A site built from exposed hydrophobic side chains and open backbone poses a double chemical problem: a binder must cover the greasy surface while supplying hydrogen bonds to the polar groups it takes away from water. Here that site belonged to a DUF4160 domain-containing protein from Actinomycetota, and the binder was a nanobody. All structures and binding effects below were computed, not measured.

Target: MPVISMFFGIIITMNAGDHVPPHVHARYQGHEAAFTFDGRTLKGDLPRKQRTLVEAWILLHAEELEADWELARNLEHPFRIDPLR

Starting nanobody: ELQLVESGGGLVQAGGSLTVSCAASGSGFSILGMGWSRQAPGKERELVAEIYEDGYIEYADTVKGRFTISRDNAKNTLYLQMNSLKPEDTAMYYCAAHAEPYWTGDYIEYWGQGTQVTVSG

Computed backbone of the complex, before any changes:
Amino acid sequence: MPVISMFFGIIITMNAGDHVPPHVHARYQGHEAAFTFDGRTLKGDLPRKQRTLVEAWILLHAEELEADWELARNLEHPFRIDPLR
Amino acid sequence: ELQLVESGGGLVQAGGSLTVSCAASGSGFSILGMGWSRQAPGKERELVAEIYEDGYIEYADTVKGRFTISRDNAKNTLYLQMNSLKPEDTAMYYCAAHAEPYWTGDYIEYWGQGTQVTVSG
Repeated sequence: MPVISMFFGIIITMNAGDHVPPHVHARYQGHEAAFTFDGRTLKGDLPRKQRTLVEAWILLHAEELEADWELARNLEHPFRIDPLR
Repeated sequence: ELQLVESGGGLVQAGGSLTVSCAASGSGFSILGMGWSRQAPGKERELVAEIYEDGYIEYADTVKGRFTISRDNAKNTLYLQMNSLKPEDTAMYYCAAHAEPYWTGDYIEYWGQGTQVTVSG
């Protein structure tokens, strides 16, 4: 899965799948969770602090995330999105 | 391919100090962060410390104030200075790297083979 951002020990990746909704993966210290672009957890879990940081980042970059999803759906490489703060 | 080789493990008395290191070698990748994990016999592997290329550092509560992680970016070498060692610190210490190959940009996690640290007394 392509890396699209990194902040506070959290690594964000995106891989457009056959079955939606649009989402990203966040990885922290062996935890992994998937989030929709409205900030809701789709699968998995993160510690509360890291989940809140990811949710905030998603809300700040929702339009860029939609653009990256469209690239990934078309088998193109998604671009890097600015890290949280 | 990224290769991680740990060194510096050994036997040390309780209260002593030890530095372990991890040399990263290879080309065609960017290292996003590196860290140390440890595994004692019969226990799950636990994170010890991490350092990321943006300067973010995190320690496990059990080692805060006693262990220091550092990285020489020019040499791609990770260090863990361990002070005030306790018998509970006895474990195999593993180096890990969060990497991104230039060709794919995919997230890949690499692990070393580990170096044994044994604290007696």

Numbering ran sequentially along each chain, without an antibody scheme; residues are the nanobody's unless called the target's. In the starting model, CDR1 and CDR2 lay over target V3, M6, F8 and G9, while CDR3 paired its backbone with the target's N-terminus. Each mutant was made from, and compared with, the best design so far: the incumbent.

For the H98Y+G105W mutant, predicted binding deteriorated sharply. In CDR3, H98 had rested against target I11, and G105 had shared a backbone hydrogen bond with target V3. No reliable placement emerged for the mutant, perhaps because the added bulk disturbed the loop.

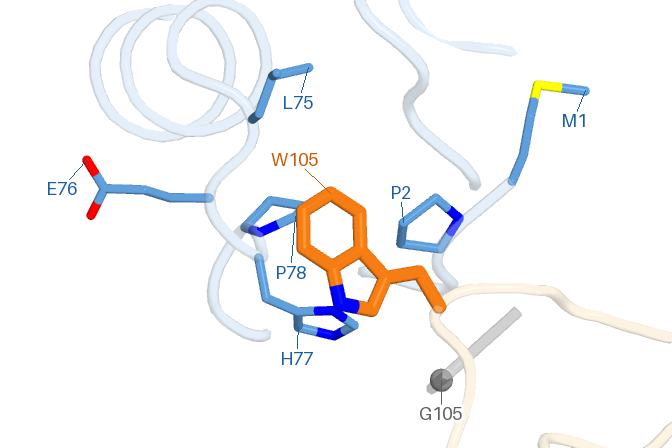
G105W, overlaid on the earlier pose near target P2 and H77, with the old side chain gray, the new one orange and target residues blue. In every panel, a dashed line is a polar contact in that particular model; some don't hold up in repeat predictions, and the text doesn't count them.

The predicted effect of E58L+D106I on binding was strongly negative. E58 in CDR2 had hydrogen-bonded to target Y28 and Q29, and D106 in CDR3 had touched target M1. The new contacts were uncertain, but a leucine side chain cannot make those hydrogen bonds, a plausible cost.

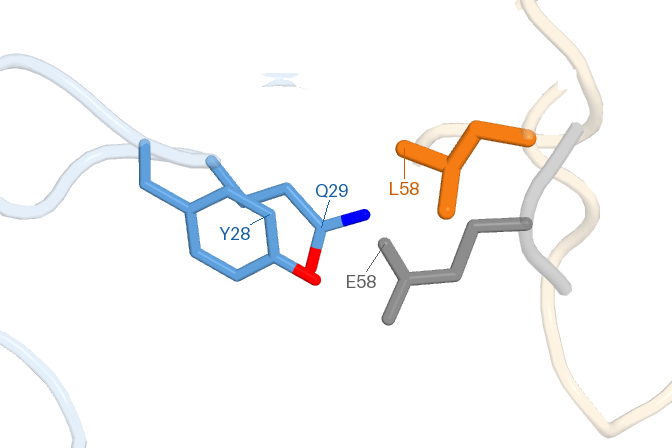
E58L beside target Y28 and Q29.

Owing to D54N+H98Y, the modelled complex weakened greatly. D54 in CDR2 had only grazed target M6, F7 and F8. With no dependable pose, losing its charge and crowding target I11 with tyrosine both remained possible causes.

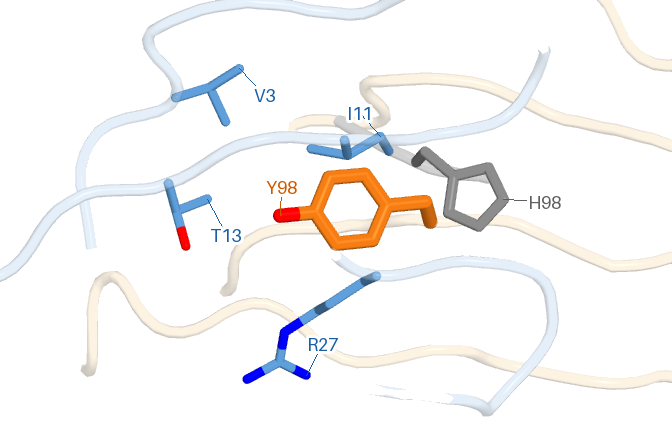
H98Y among target V3, I11, T13 and R27.

For E50L+G105L, binding probably fell steeply. E50 in CDR2 had merely brushed target Q29, whereas G105 belonged to the backbone pairing. Leucine permits fewer backbone conformations than glycine and may have strained that pairing, although the model was too uncertain to show it.

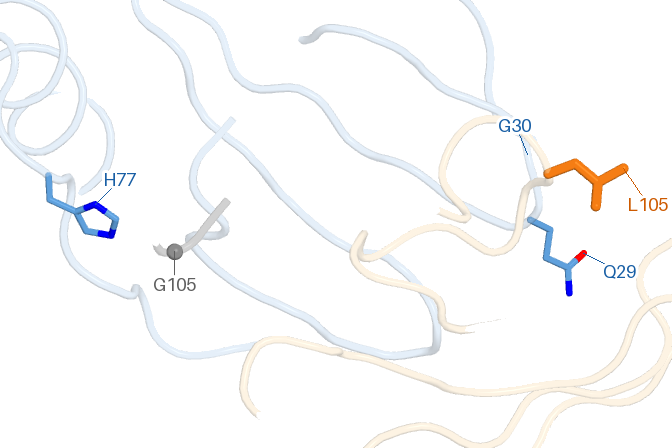
G105L, overlaid on the earlier pose, with target Q29, G30 and H77.

The computed effect of E50R+Y107H was severely negative. Y107 in CDR3 had bonded backbone to backbone with target M1 and laid its ring across target V3, I11 and R27. The mutant found no convincing pose. Histidine would cover less of that patch, and the charge reversal at 50 may also have mattered.

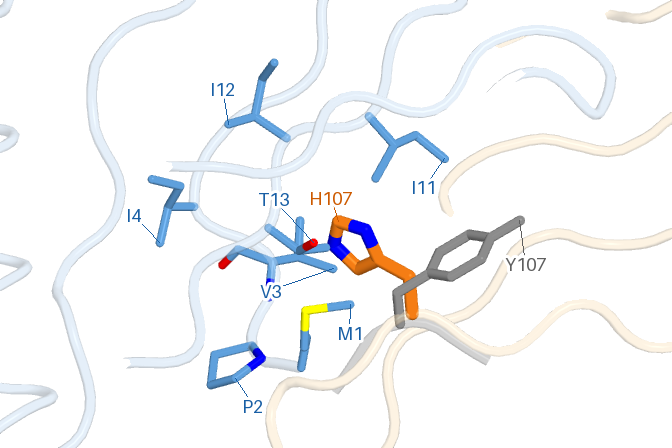
Y107H, overlaid on the earlier pose near target M1, V3 and I11.

With L32Y+E53F, the predicted complex became much weaker. L32 in CDR1 had contacted target V3 and M6, and E53 in CDR2 had leaned on the same methionine. Two aromatic rings may have overfilled this shared space, though their positions could not be trusted.

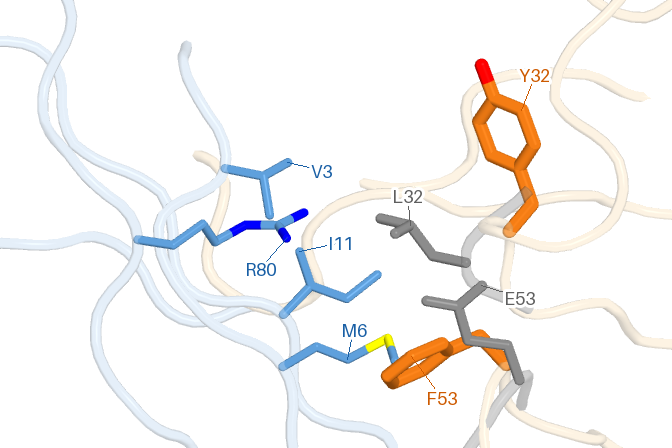
L32Y and E53F, overlaid on the earlier pose near target V3, M6, I11 and R80.

For G105L+Y107L, predicted binding deteriorated badly. Both residues that paired with the target's N-terminal backbone had changed, and no clear binding mode remained. Leucine offers neither glycine's flexibility nor tyrosine's broad face, and either loss could have been responsible.

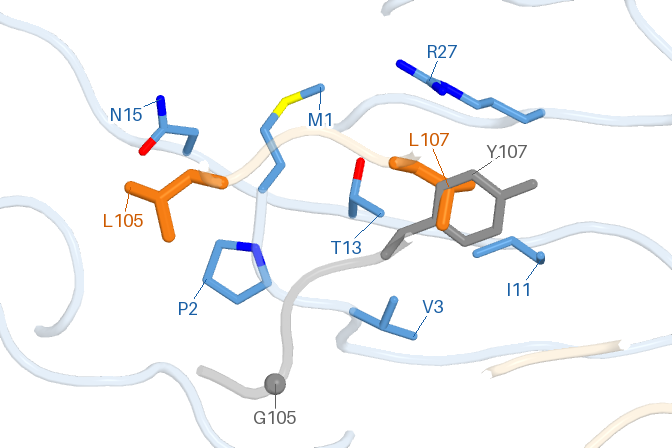
G105L and Y107L with target M1, V3, I11 and R27.

The effect of Y56I+H98Y on modelled binding was heavily negative. Y56 in CDR2 had covered target F8 and G9, where glycine leaves backbone accessible to a flat ring. Branched isoleucine might fit there poorly, but the pose was unresolved, and H98Y had already accompanied other large losses.

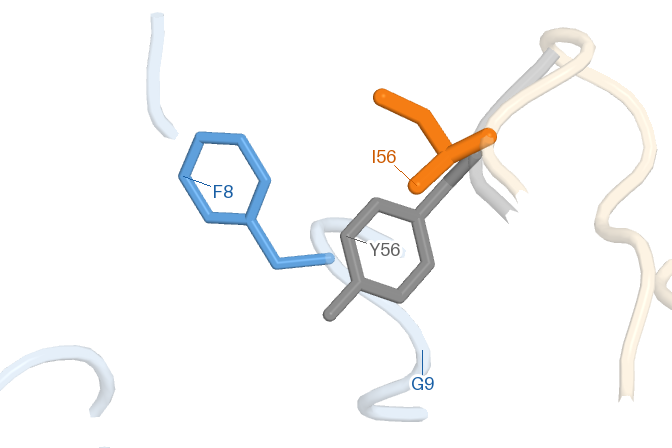
Y56I, overlaid on the earlier pose beside target F8 and G9.

Owing to Y56L+Y107D, the complex was predicted to weaken drastically. The rings over target F8 and G9 and over target V3, I11 and R27 were both gone, and no credible arrangement emerged. Aspartate beside valine and isoleucine would probably be costly to strip of water.

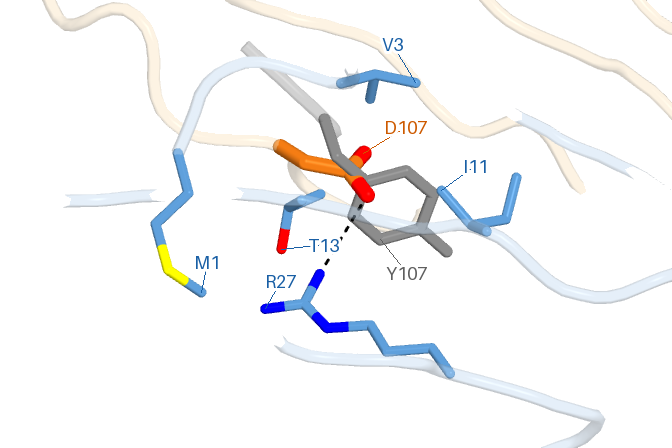
Y107D among target M1, V3, I11 and R27.

For Y52F+D106E, binding probably improved, and this mutant became the incumbent. In CDR2, F52 kept the packing on target M6 and G9 but gave up tyrosine's hydrogen bond to that glycine's backbone. The longer E106 still touched target M1 and added a hydrogen bond to its backbone, while D54 settled against target M6. The hydroxyl at 52 therefore seemed dispensable, though neither mutation could be credited alone.

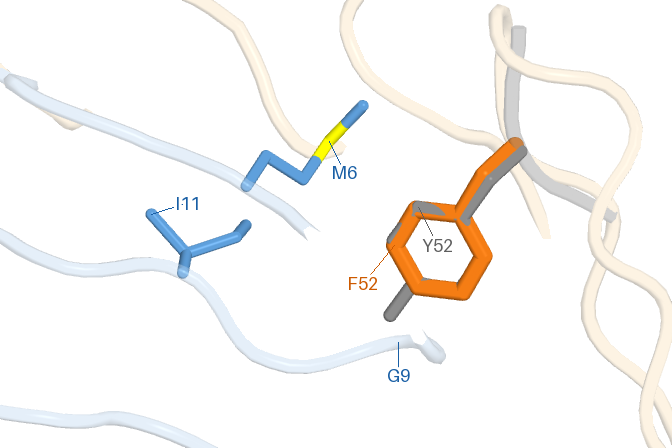
Y52F beside target M6, G9 and I11.

On this new background, the predicted effect of H98Y+G105W was strongly negative. Y98 scarcely reached target I11, and W105 lay against target P2 and H77 without the backbone bond to target V3. Elsewhere, D54 left target M6, E58 lost its bond to target Q29, and E100 left target V3. A new salt bridge from E109 to target R27 apparently could not compensate for such widespread disruption.

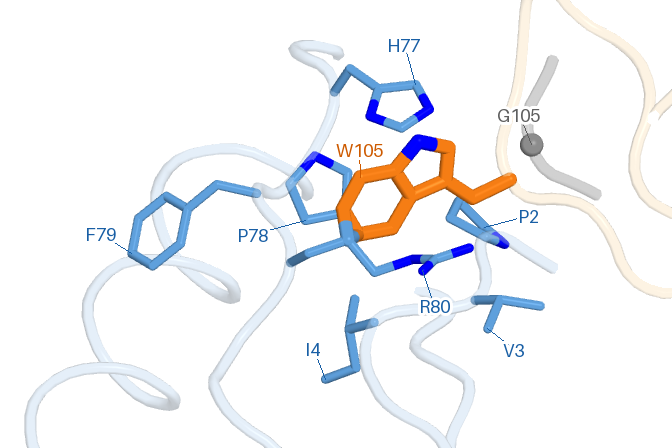
G105W with target P2, V3, H77 and R80.

Owing to S30R+E58D, the modelled complex strengthened, and both mutations were carried forward. The shorter D58 preserved the hydrogen bonds to target Y28 and Q29. In CDR1, S30 had made no lasting contact, and R30 sat near target R80, where like charges should repel. These contacts did not explain the gain.

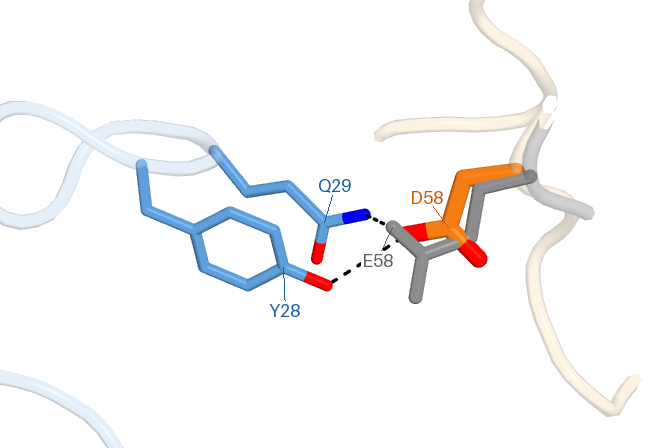
E58D beside target Y28 and Q29.

For D58E+E106D, predicted binding improved, giving a new incumbent with both starting acids restored. E58 bonded to target Y28 and Q29 just as D58 had. E106 had by then been resting on target M1 and P2, without its earlier hydrogen bond, and D106 touched only the methionine. The contacts offered no clear reason, but the earlier gains evidently did not require keeping D58 and E106.

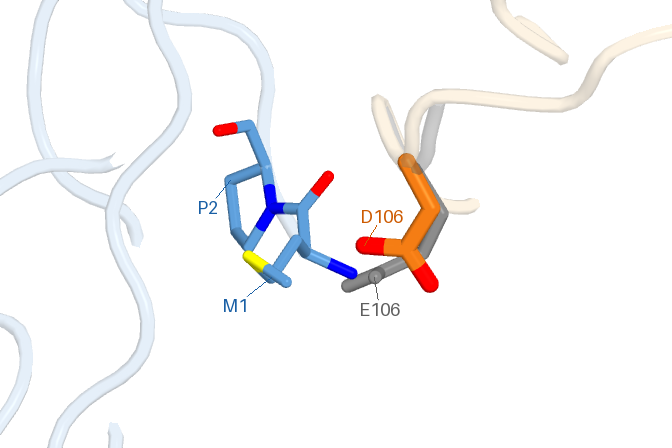
E106D beside target M1 and P2.

The computed effect of L32F+Y56K was sharply negative. L32 had nestled among target V3, M6 and I11, and Y56 had covered target F8 and G9. The mutant could not be placed reliably. Phenylalanine may have been too large for the first spot, or flexible, charged lysine a poor cover for the second.

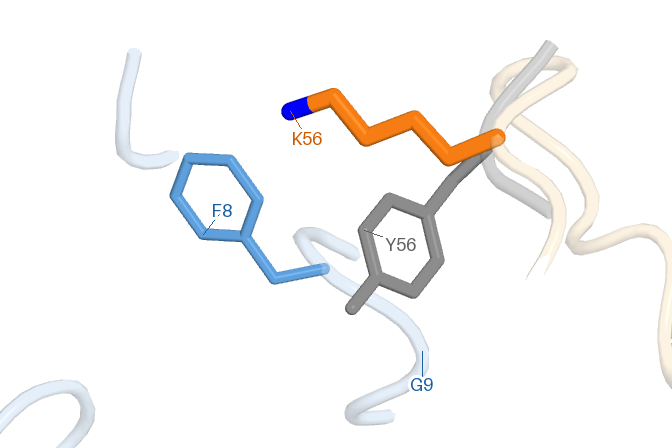
Y56K, overlaid on the earlier pose beside target F8 and G9.

With E50K+Y56R, the predicted complex weakened greatly. Positive charges replaced both the acid near target Q29 and the ring on target F8 and G9, leaving no well-defined pose. Lost aromatic packing, the charge shift in CDR2, or both could have accounted for it.

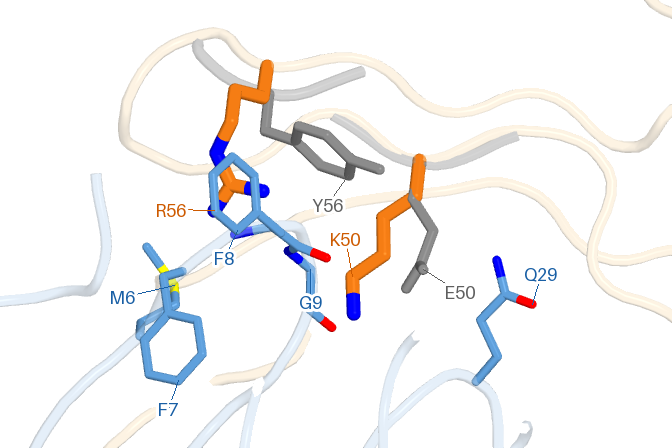
E50K and Y56R, overlaid on the earlier pose near target F8, G9 and Q29.

For R30Y+G105A, binding was expected to deteriorate severely. Y30 removed the like-charge pairing with target R80 but made no stable contact, and A105 retained the backbone bond to target V3. The contacts thus left the loss unexplained. Even a methyl group at 105 may have strained the loop, or R30 may have contributed something unseen.

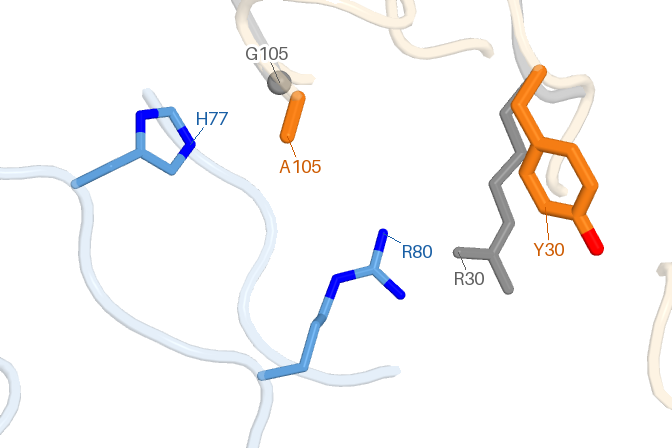
R30Y and G105A with target H77 and R80.

The best design overall was the incumbent left by D58E+E106D. It differed from the start only by S30R+Y52F, had a confidently modelled interface, and was predicted to bind far better.

Final nanobody: ELQLVESGGGLVQAGGSLTVSCAASGSGFRILGMGWSRQAPGKERELVAEIFEDGYIEYADTVKGRFTISRDNAKNTLYLQMNSLKPEDTAMYYCAAHAEPYWTGDYIEYWGQGTQVTVSG

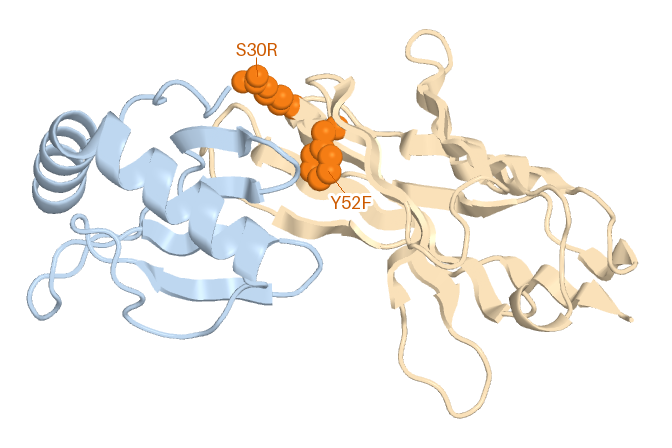
The final complex, with the target pale blue, the nanobody pale orange, and the side chains from S30R+Y52F as orange spheres.

The predictions favored a binder that paired CDR3 backbone with the target's N-terminus, through G105 to target V3 and Y107 to target M1, and surrounded that pairing with close-fitting side chains. These were leucine at 32 against target V3, M6 and I11, histidine at 98 against target I11, and aromatic rings at 52, 56 and 107, with no hydroxyl needed at 52. Polar contacts completed the interface: an acid at 58 for target Y28 and Q29, a salt bridge from E100 to target R80, and a bond from the T104 backbone to target H77. Either acid was tolerated at 58 and 106, and arginine at 30 accompanied improvement for no evident reason.

The predictions disfavored replacing G105, enlarging 32 or 98, removing the tyrosines at 56 or 107, and exchanging the acids at 50, 53, 58 or 106 for hydrophobic or, at 50, positive residues. Because these mutations all came in pairs, each warning remained an inference.